# Shaping an antibody against the molybdopterin synthase sulfur carrier subunit

How can an antibody cover hydrophobic side chains without stranding the polar groups beside them? This site on the bacterial molybdopterin synthase sulfur carrier subunit combines nonpolar strand residues, an acidic loop and a glycine-rich tail that offers little but backbone.

The target sequence is: MKIKLLGFGIVREIFGNQSIEIDVDEGLTVSGLRGVLETKYPKMMSLKSYMIALDEEYADENQEISNLHEIAVIPPVSGG

The starting antibody Fv is: VH: QVQLQESGPGLVKPSETLSLTCTVSGFSLTSFHLHWVRQAPGKGLEWLGVIEYTGTIYYNTPFTSRLTISVDTSKNQFSLKLSSVTAADTAVYYCARQGPMFNVHWGQGTLVTVSS VL: EIVLTQSPDFQSVTPKEKVTITCRASQSVEYNLHWYQQKPDQSPKLLIKHASYLESGIPSRFSGSGSGTDFTLTINSLEAEDAATYYCQQSYTTPWTFGQGTKLEIK

Predicted starting complex, target first:
Amino acid sequence: MKIKLLGFGIVREIFGNQSIEIDVDEGLTVSGLRGVLETKYPKMMSLKSYMIALDEEYADENQEISNLHEIAVIPPVSGG
Amino acid sequence: QVQLQESGPGLVKPSETLSLTCTVSGFSLTSFHLHWVRQAPGKGLEWLGVIEYTGTIYYNTPFTSRLTISVDTSKNQFSLKLSSVTAADTAVYYCARQGPMFNVHWGQGTLVTVSS
Amino acid sequence: EIVLTQSPDFQSVTPKEKVTITCRASQSVEYNLHWYQQKPDQSPKLLIKHASYLESGIPSRFSGSGSGTDFTLTINSLEAEDAATYYCQQSYTTPWTFGQGTKLEIK
């Protein structure tokens, strides 16, 4: 499935755009998405504690992602 | 409907512990960052601390020895305890919810007066 | 901690005029700068988030600009109901910090 990710703050610089589209397997969890992002954009690993939100709520690591979600990637509040 | 409401005693004696509760509705406490902010009469806003949606807590440096923030998800509440209060702790206390993309909601505020 | 310095501290303005309030951060906050309006006995009301994004329900006469360390809140064609104290606030890092406030009065 194809998903769209919105980047904020320094994440926009890492993406090179306000948003990116990536192809992922169905059933991917939030924790799985972190792995995909860090493989595609190694600089994401330097952020340590960046957050993923689905539909305006911060998401649990176990939460499953769909192509209907508005997905945001947000740098940490402290140390960014 | 997202709602936050602060409650607690309006008057606290010096040297005692100030205890406040923020009761919430319309959202899950574990999906948002939860803040306490205060404002002394006629003064600016002062951030006290946050409990992040992950459970990680940060306190503002002047308060680290006196301040405790906690969450009770079964009651839809998060709380503030400030020990050893003085008159300088007289303020309106606000709870606030911070969501992604800085989607914030503030409580109405509650005045706490520290006086003998 | 990041210090936010607003200018001016106080301004008295005629209705329908343009008002400009500035906020300077002691270090870069990128776009993590927000503007609030506060009237007496009320909680702060978010006007502008992330430097330039107008909050839902806020009149279009309010706008924000800037990034890094220098930010501006603009009120085009001031209305009487805009008399309030205005605060900038950064969320780039903990602690959240606020500017000292700008009190705006209507002549």

Every structure and outcome here comes from a model's prediction, and none from an experiment. Residues are numbered sequentially along each chain, not by an antibody scheme.

Initially, VH Ser31, Phe32, His33, Tyr53 and Pro100 gather around target Glu57 and Tyr58. VH Met101 rests on target Phe8, and VL Thr93 hydrogen-bonds to the backbone of target Gly79. Each mutant is made from, and compared with, the best design so far, called the baseline.

## VH Y58L

Predicted affinity is essentially unchanged by VH Y58L, so the baseline stays. Neither tyrosine nor leucine at this CDR-H2 position keeps a stable contact with the target.

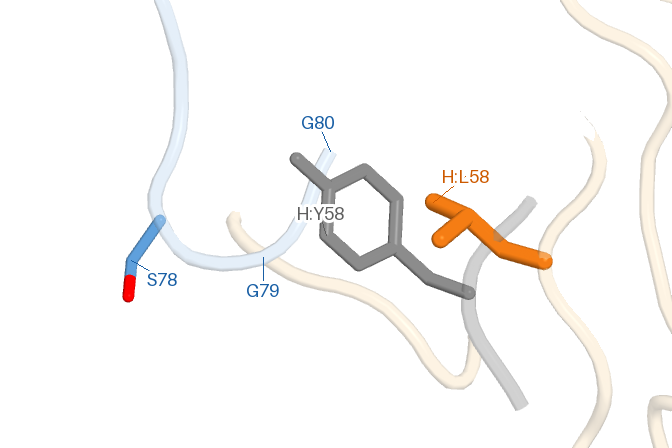
VH Y58L is shown near target Ser78, Gly79 and Gly80, with the old side chain gray, the new one orange and the target blue. These views use one predicted model apiece and draw its polar contacts as dashes; some don't hold up in repeat predictions, and the text doesn't count them.

## VH N103Y

VH N103Y is neutral in the calculation and is not kept. The larger CDR-H3 side chain lies against target Glu56, which asparagine only grazes, but VL Thr93 loses its bond to the tail, perhaps offsetting that packing.

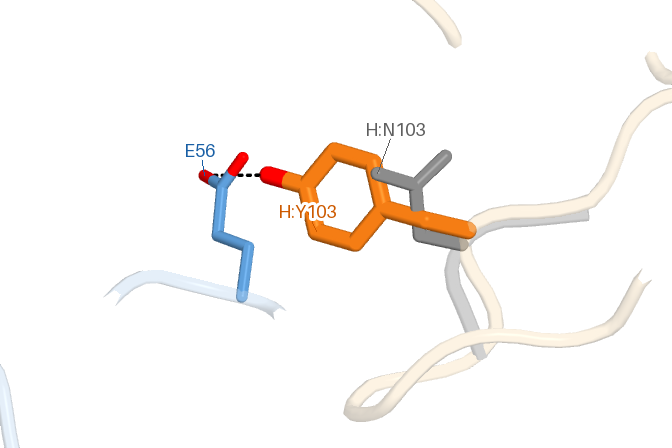
VH N103Y is shown beside target Glu56.

## VH H33Y and G99S

Together, VH H33Y and G99S are strongly disfavored by the calculation. In the baseline, VH His33 packs against and hydrogen-bonds to target Tyr58, which VH Gly99 just reaches. Larger residues may crowd that ring, but the mutant cannot be placed reliably, and neither mutation is tested alone.

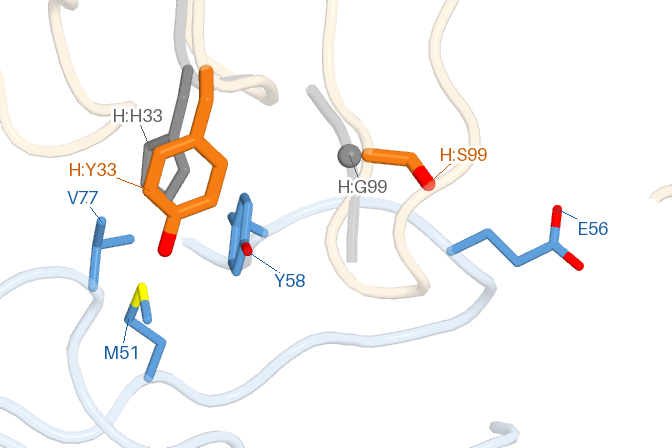
VH H33Y and G99S are overlaid on the baseline pose near target Met51, Glu56, Tyr58 and Val77.

## VH E52R

VH E52R is predicted to bind better and becomes the baseline. Glutamate at this CDR-H2 position brushes target Val77, while arginine brushes both Val77 and Met51. Such faint contacts do not explain the gain.

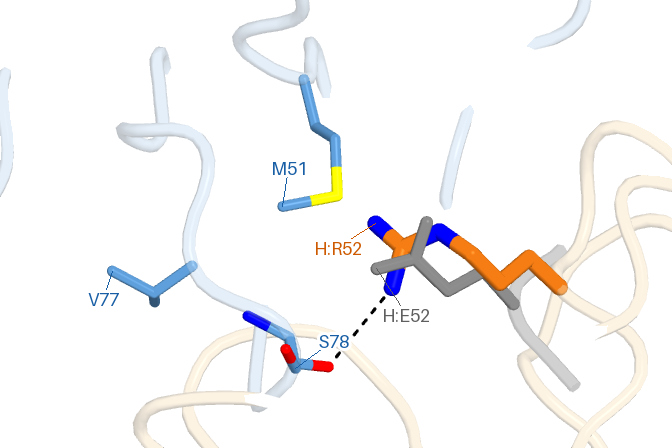
VH E52R is shown with target Met51, Val77 and Ser78.

## VH Y53R

Predicted affinity falls sharply with VH Y53R. The CDR-H2 tyrosine lies against target Met51 and Tyr58, whereas the mutant has no dependable pose. A flexible, charged side chain may replace that ring poorly in these surroundings.

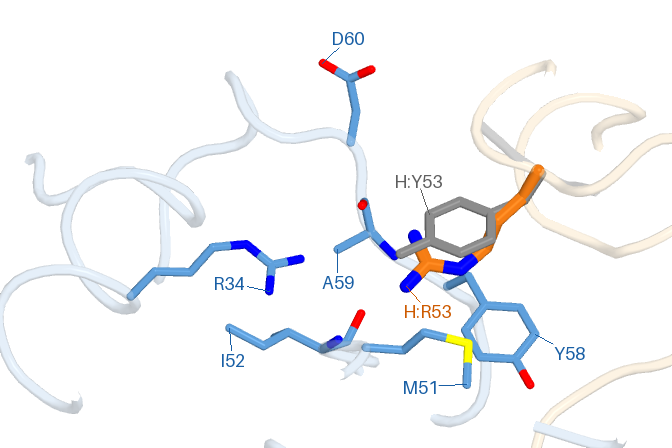
VH Y53R is overlaid on the baseline pose near target Arg34, Met51, Tyr58 and Asp60.

## VH Y53L

VH Y53L also brings a large predicted loss, with no reliable placement. Leucine is nonpolar but shorter and branched, which suggests that hydrophobicity alone cannot replace tyrosine's fit against target Met51 and Tyr58.

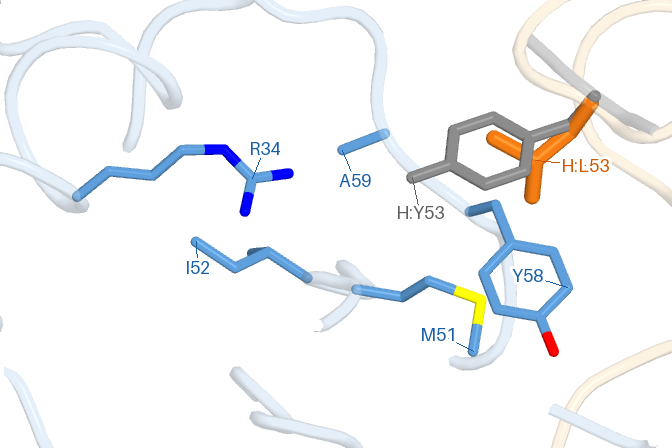
VH Y53L is overlaid on the baseline pose near target Met51, Ile52 and Tyr58.

## VH H33D and Y53R

Combining VH H33D and Y53R gives a large predicted gain, and both join E52R in the baseline. VH Arg53 packs against and hydrogen-bonds to target Tyr58, while VH Asp33 only skims the ring that histidine rested on. The pose shifts: VH Ser31 releases target Glu57 and Tyr58, VH Met101 reaches target Glu56, and VH Arg52 and Tyr58 engage target Gly80.

Y53R alone is strongly disfavored, so its effect depends on VH position 33. The small, acidic aspartate may give arginine room or balance its charge.

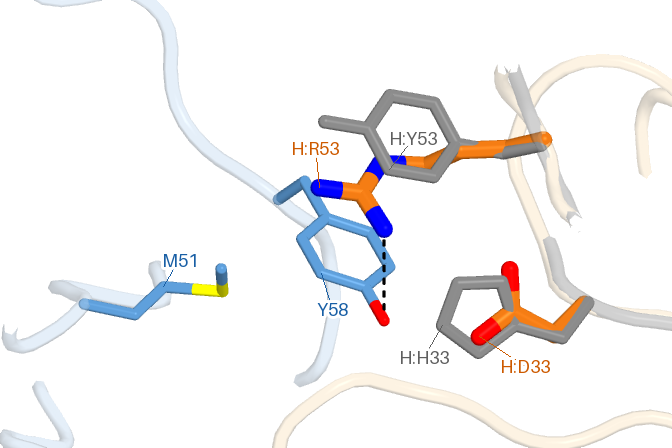
VH H33D and Y53R are shown with target Met51 and Tyr58, with the old binder overlaid on the new pose.

## VH Q98T

By the model, VH Q98T is far less likely to bind. The CDR-H3 glutamine lightly touches target Tyr58, while threonine makes no lasting contact. VH Asn103 gains a bond to target Glu56, but VH Phe32 leaves target Glu57 and VL Tyr53 leaves target Leu6. Glutamine may therefore support the surrounding loops.

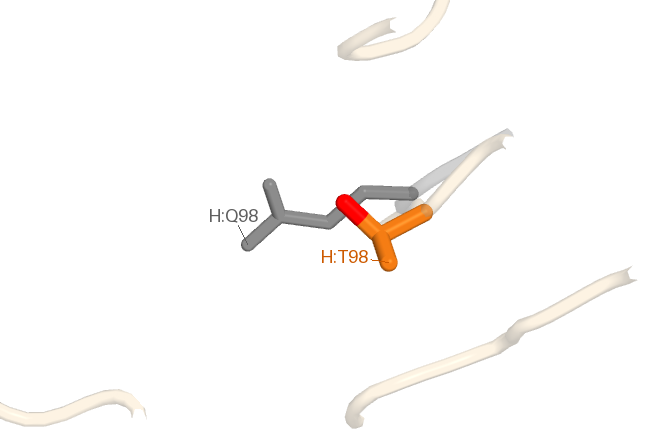
VH Q98T is shown with no target residue close enough to draw.

## VL Y53K

VL Y53K is predicted to bind much worse. This CDR-L2 tyrosine covers target Leu6, Phe8, Arg12 and Gln18 and hydrogen-bonds to the Gly7 backbone. Lysine instead forms salt bridges with target Glu56 and Glu70, in a shifted pose where VH Arg52 and Tyr58 release target Gly80. The new charge pairs apparently cannot repay those losses.

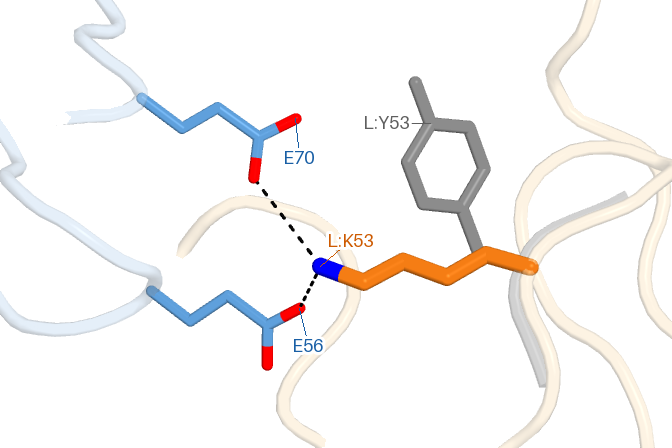
VL Y53K is shown with target Glu56 and Glu70, with the old binder overlaid on the new pose.

## VH R53Y and VL Y92F

Predicted affinity falls when VH R53Y accompanies VL Y92F. VL Phe92 preserves tyrosine's packing against target Val77 and Ser78 and its backbone bond to Ser78. VH Tyr53 still meets target Tyr58, but the hydrogen bond now comes from VH Asp33, and CDR-L2 loses contacts with target Leu6, Arg12 and Gln18. Either mutation could be responsible.

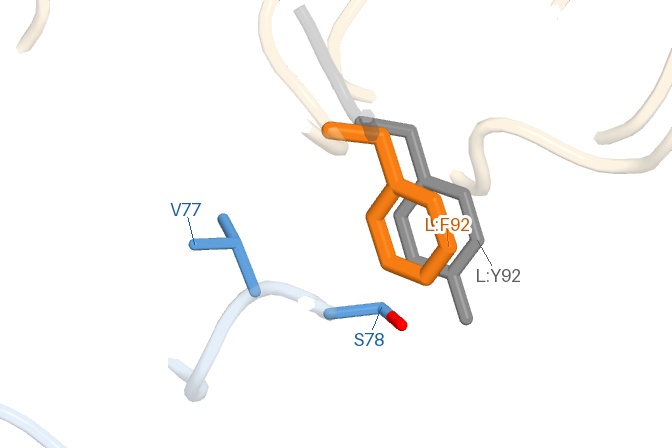
VL Y92F is shown with target Val77 and Ser78.

## VL N32Y

The calculation strongly disfavors VL N32Y. In CDR-L1, a faint contact with target Val77 gives way to faint ones with Gly9 and Pro75. Despite new contacts elsewhere, VL Tyr92 loses its packing against target Val77 and its backbone bond to Ser78, suggesting that the added bulk disturbs the tail.

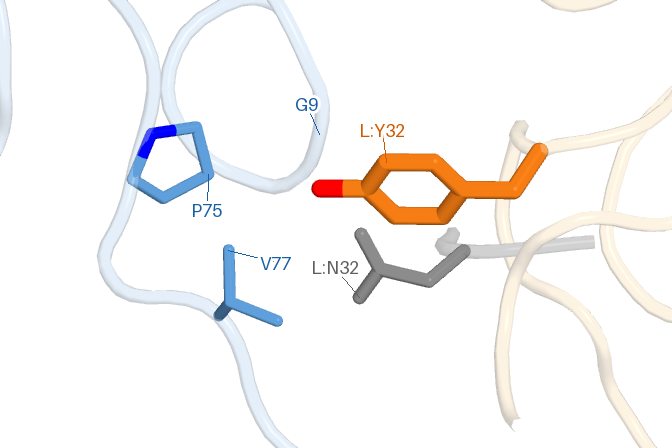
VL N32Y is shown with target Gly9, Pro75 and Val77.

## VL E30Y

VL E30Y produces a large predicted loss. The CDR-L1 glutamate only grazes target Pro76, and the mutant's placement is uncertain, so the contacts leave the cause open.

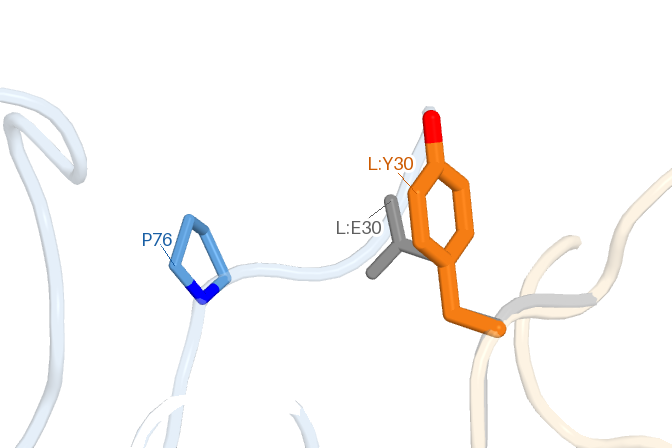
VL E30Y is overlaid on the baseline pose beside target Pro76.

## VL S91I

With VL S91I, predicted affinity drops steeply. The CDR-L3 serine just reaches target Val77, while isoleucine holds no stable contact. CDR-H3 picks up packing, but VL Tyr92 again loses its hold on target Val77 and the Ser78 backbone. A small residue here may let its neighbor seat properly.

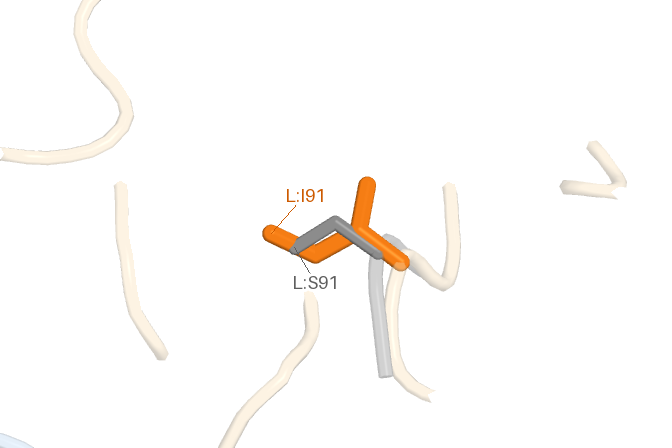
VL S91I is shown with the old binder overlaid on the new pose and no target residue close enough to draw.

## VL Y53W

VL Y53W is far less likely to bind, by the model. Tryptophan retains packing against target Leu6 and Phe8 but gives up Arg12, Gln18 and the Gly7 backbone bond. Taken with the lysine mutant, this suggests that tyrosine's particular ring size and hydroxyl suit the patch.

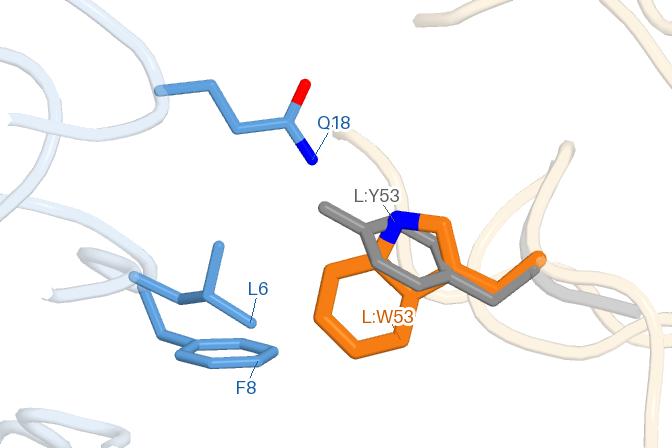
VL Y53W is shown with target Leu6, Phe8 and Gln18, with the old binder overlaid on the new pose.

## VH R53Y and VL W96Y

The mutant carrying VH R53Y and VL W96Y is predicted to bind worse. VL position 96 has no persistent target contact with either residue. Once more, VH Asp33 takes over the bond to target Tyr58, and VL Tyr53 leaves target Leu6. The repeated pattern points toward R53Y without isolating it.

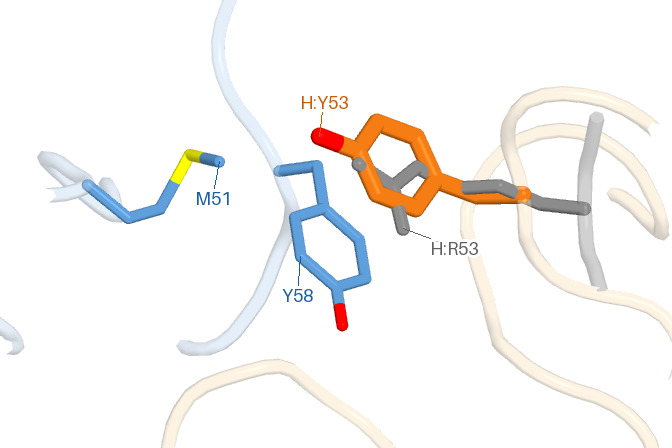
VH R53Y is shown with target Met51 and Tyr58.

## VH M101T

Predicted affinity rises with VH M101T, which enters the baseline. The CDR-H3 methionine touches target Phe8, Glu56 and Ala72, whereas threonine keeps only Phe8. Meanwhile, VL Lys49 in the framework gains a salt bridge to target Glu56. The shorter side chain may free that carboxylate to meet a charged partner.

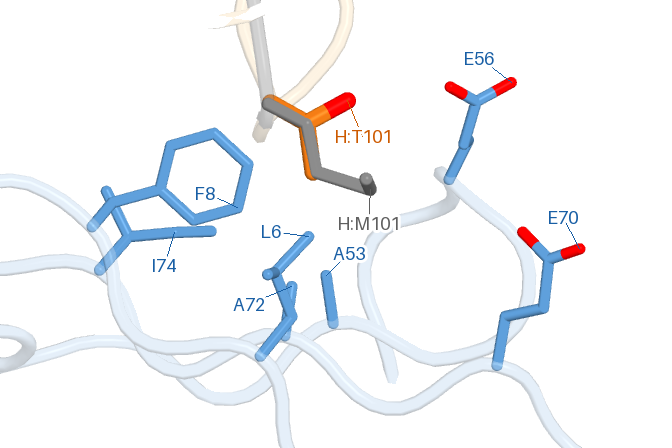
VH M101T is shown among target residues including Phe8, Glu56 and Ala72.

## VH R53Y and P100M

Pairing VH R53Y with P100M causes a large predicted loss. VH Met100 keeps proline's contacts with target Ala53, Glu56, Glu57 and Tyr58, adding Met51, Ile74 and a backbone bond to Glu56. However, VH position 53 loses its bond to target Tyr58, and VH Asn103 its bond to the target Glu56 backbone. Proline's rigidity may matter, though this mutant cannot separate the two mutations.

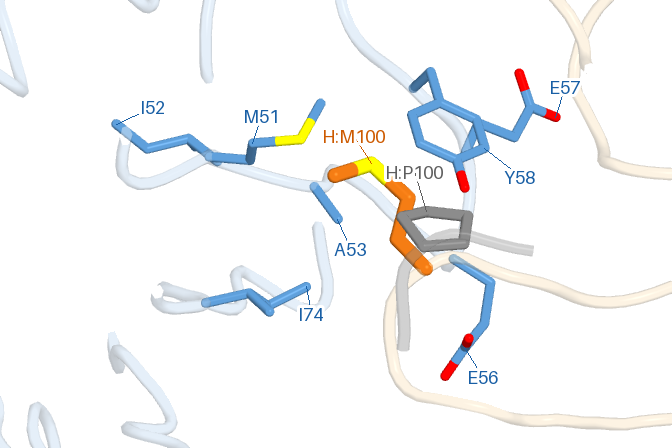
VH P100M is shown among target residues including Met51, Glu56, Tyr58 and Ile74.

## The resulting design

The best design carries VH H33D, E52R, Y53R and M101T. It is predicted to bind far better than the start, and its interface is modelled with confidence.

Its sequence is: VH: QVQLQESGPGLVKPSETLSLTCTVSGFSLTSFDLHWVRQAPGKGLEWLGVIRRTGTIYYNTPFTSRLTISVDTSKNQFSLKLSSVTAADTAVYYCARQGPTFNVHWGQGTLVTVSS VL: EIVLTQSPDFQSVTPKEKVTITCRASQSVEYNLHWYQQKPDQSPKLLIKHASYLESGIPSRFSGSGSGTDFTLTINSLEAEDAATYYCQQSYTTPWTFGQGTKLEIK

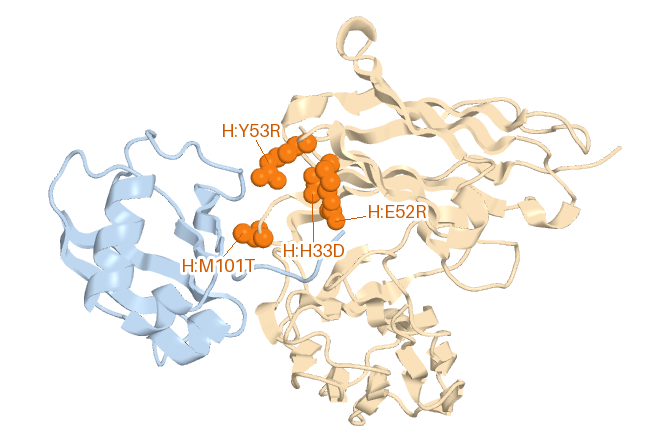
The whole complex is shown with the target pale blue, the binder pale orange and the mutated side chains as orange spheres.

## What this target wants from a binder

At the acidic loop, the predictions favor compact packing with polar partners. VH Pro100 lies across the loop, VH Phe32 meets target Glu57, and VH Asn103 and VL Lys49 engage target Glu56, with threonine preferred to methionine at VH 101. VH Arg53 suits target Tyr58 when accompanied by VH Asp33.

Around target Leu6 and Phe8, they favor tyrosine at VL 53, whose ring packs while the residue also bonds to target backbone. VL His50 and VH Thr101 help cover Phe8, and VL Tyr31 and Ser52 bond to target Glu13 and Arg12, respectively.

Along the tail, they favor hydrogen bonds to the target backbone from VH Arg52, VL Tyr92 and VL Thr93, with VH Tyr58 and VL Thr94 against target Gly80.

The calculation argues against bulkier residues at VL 30, 32 and 91, shortening VH Gln98, and replacing VL Tyr53 with lysine or tryptophan. Added contacts alone do not ensure a predicted gain, and a mutation disfavored by itself can be favored alongside another.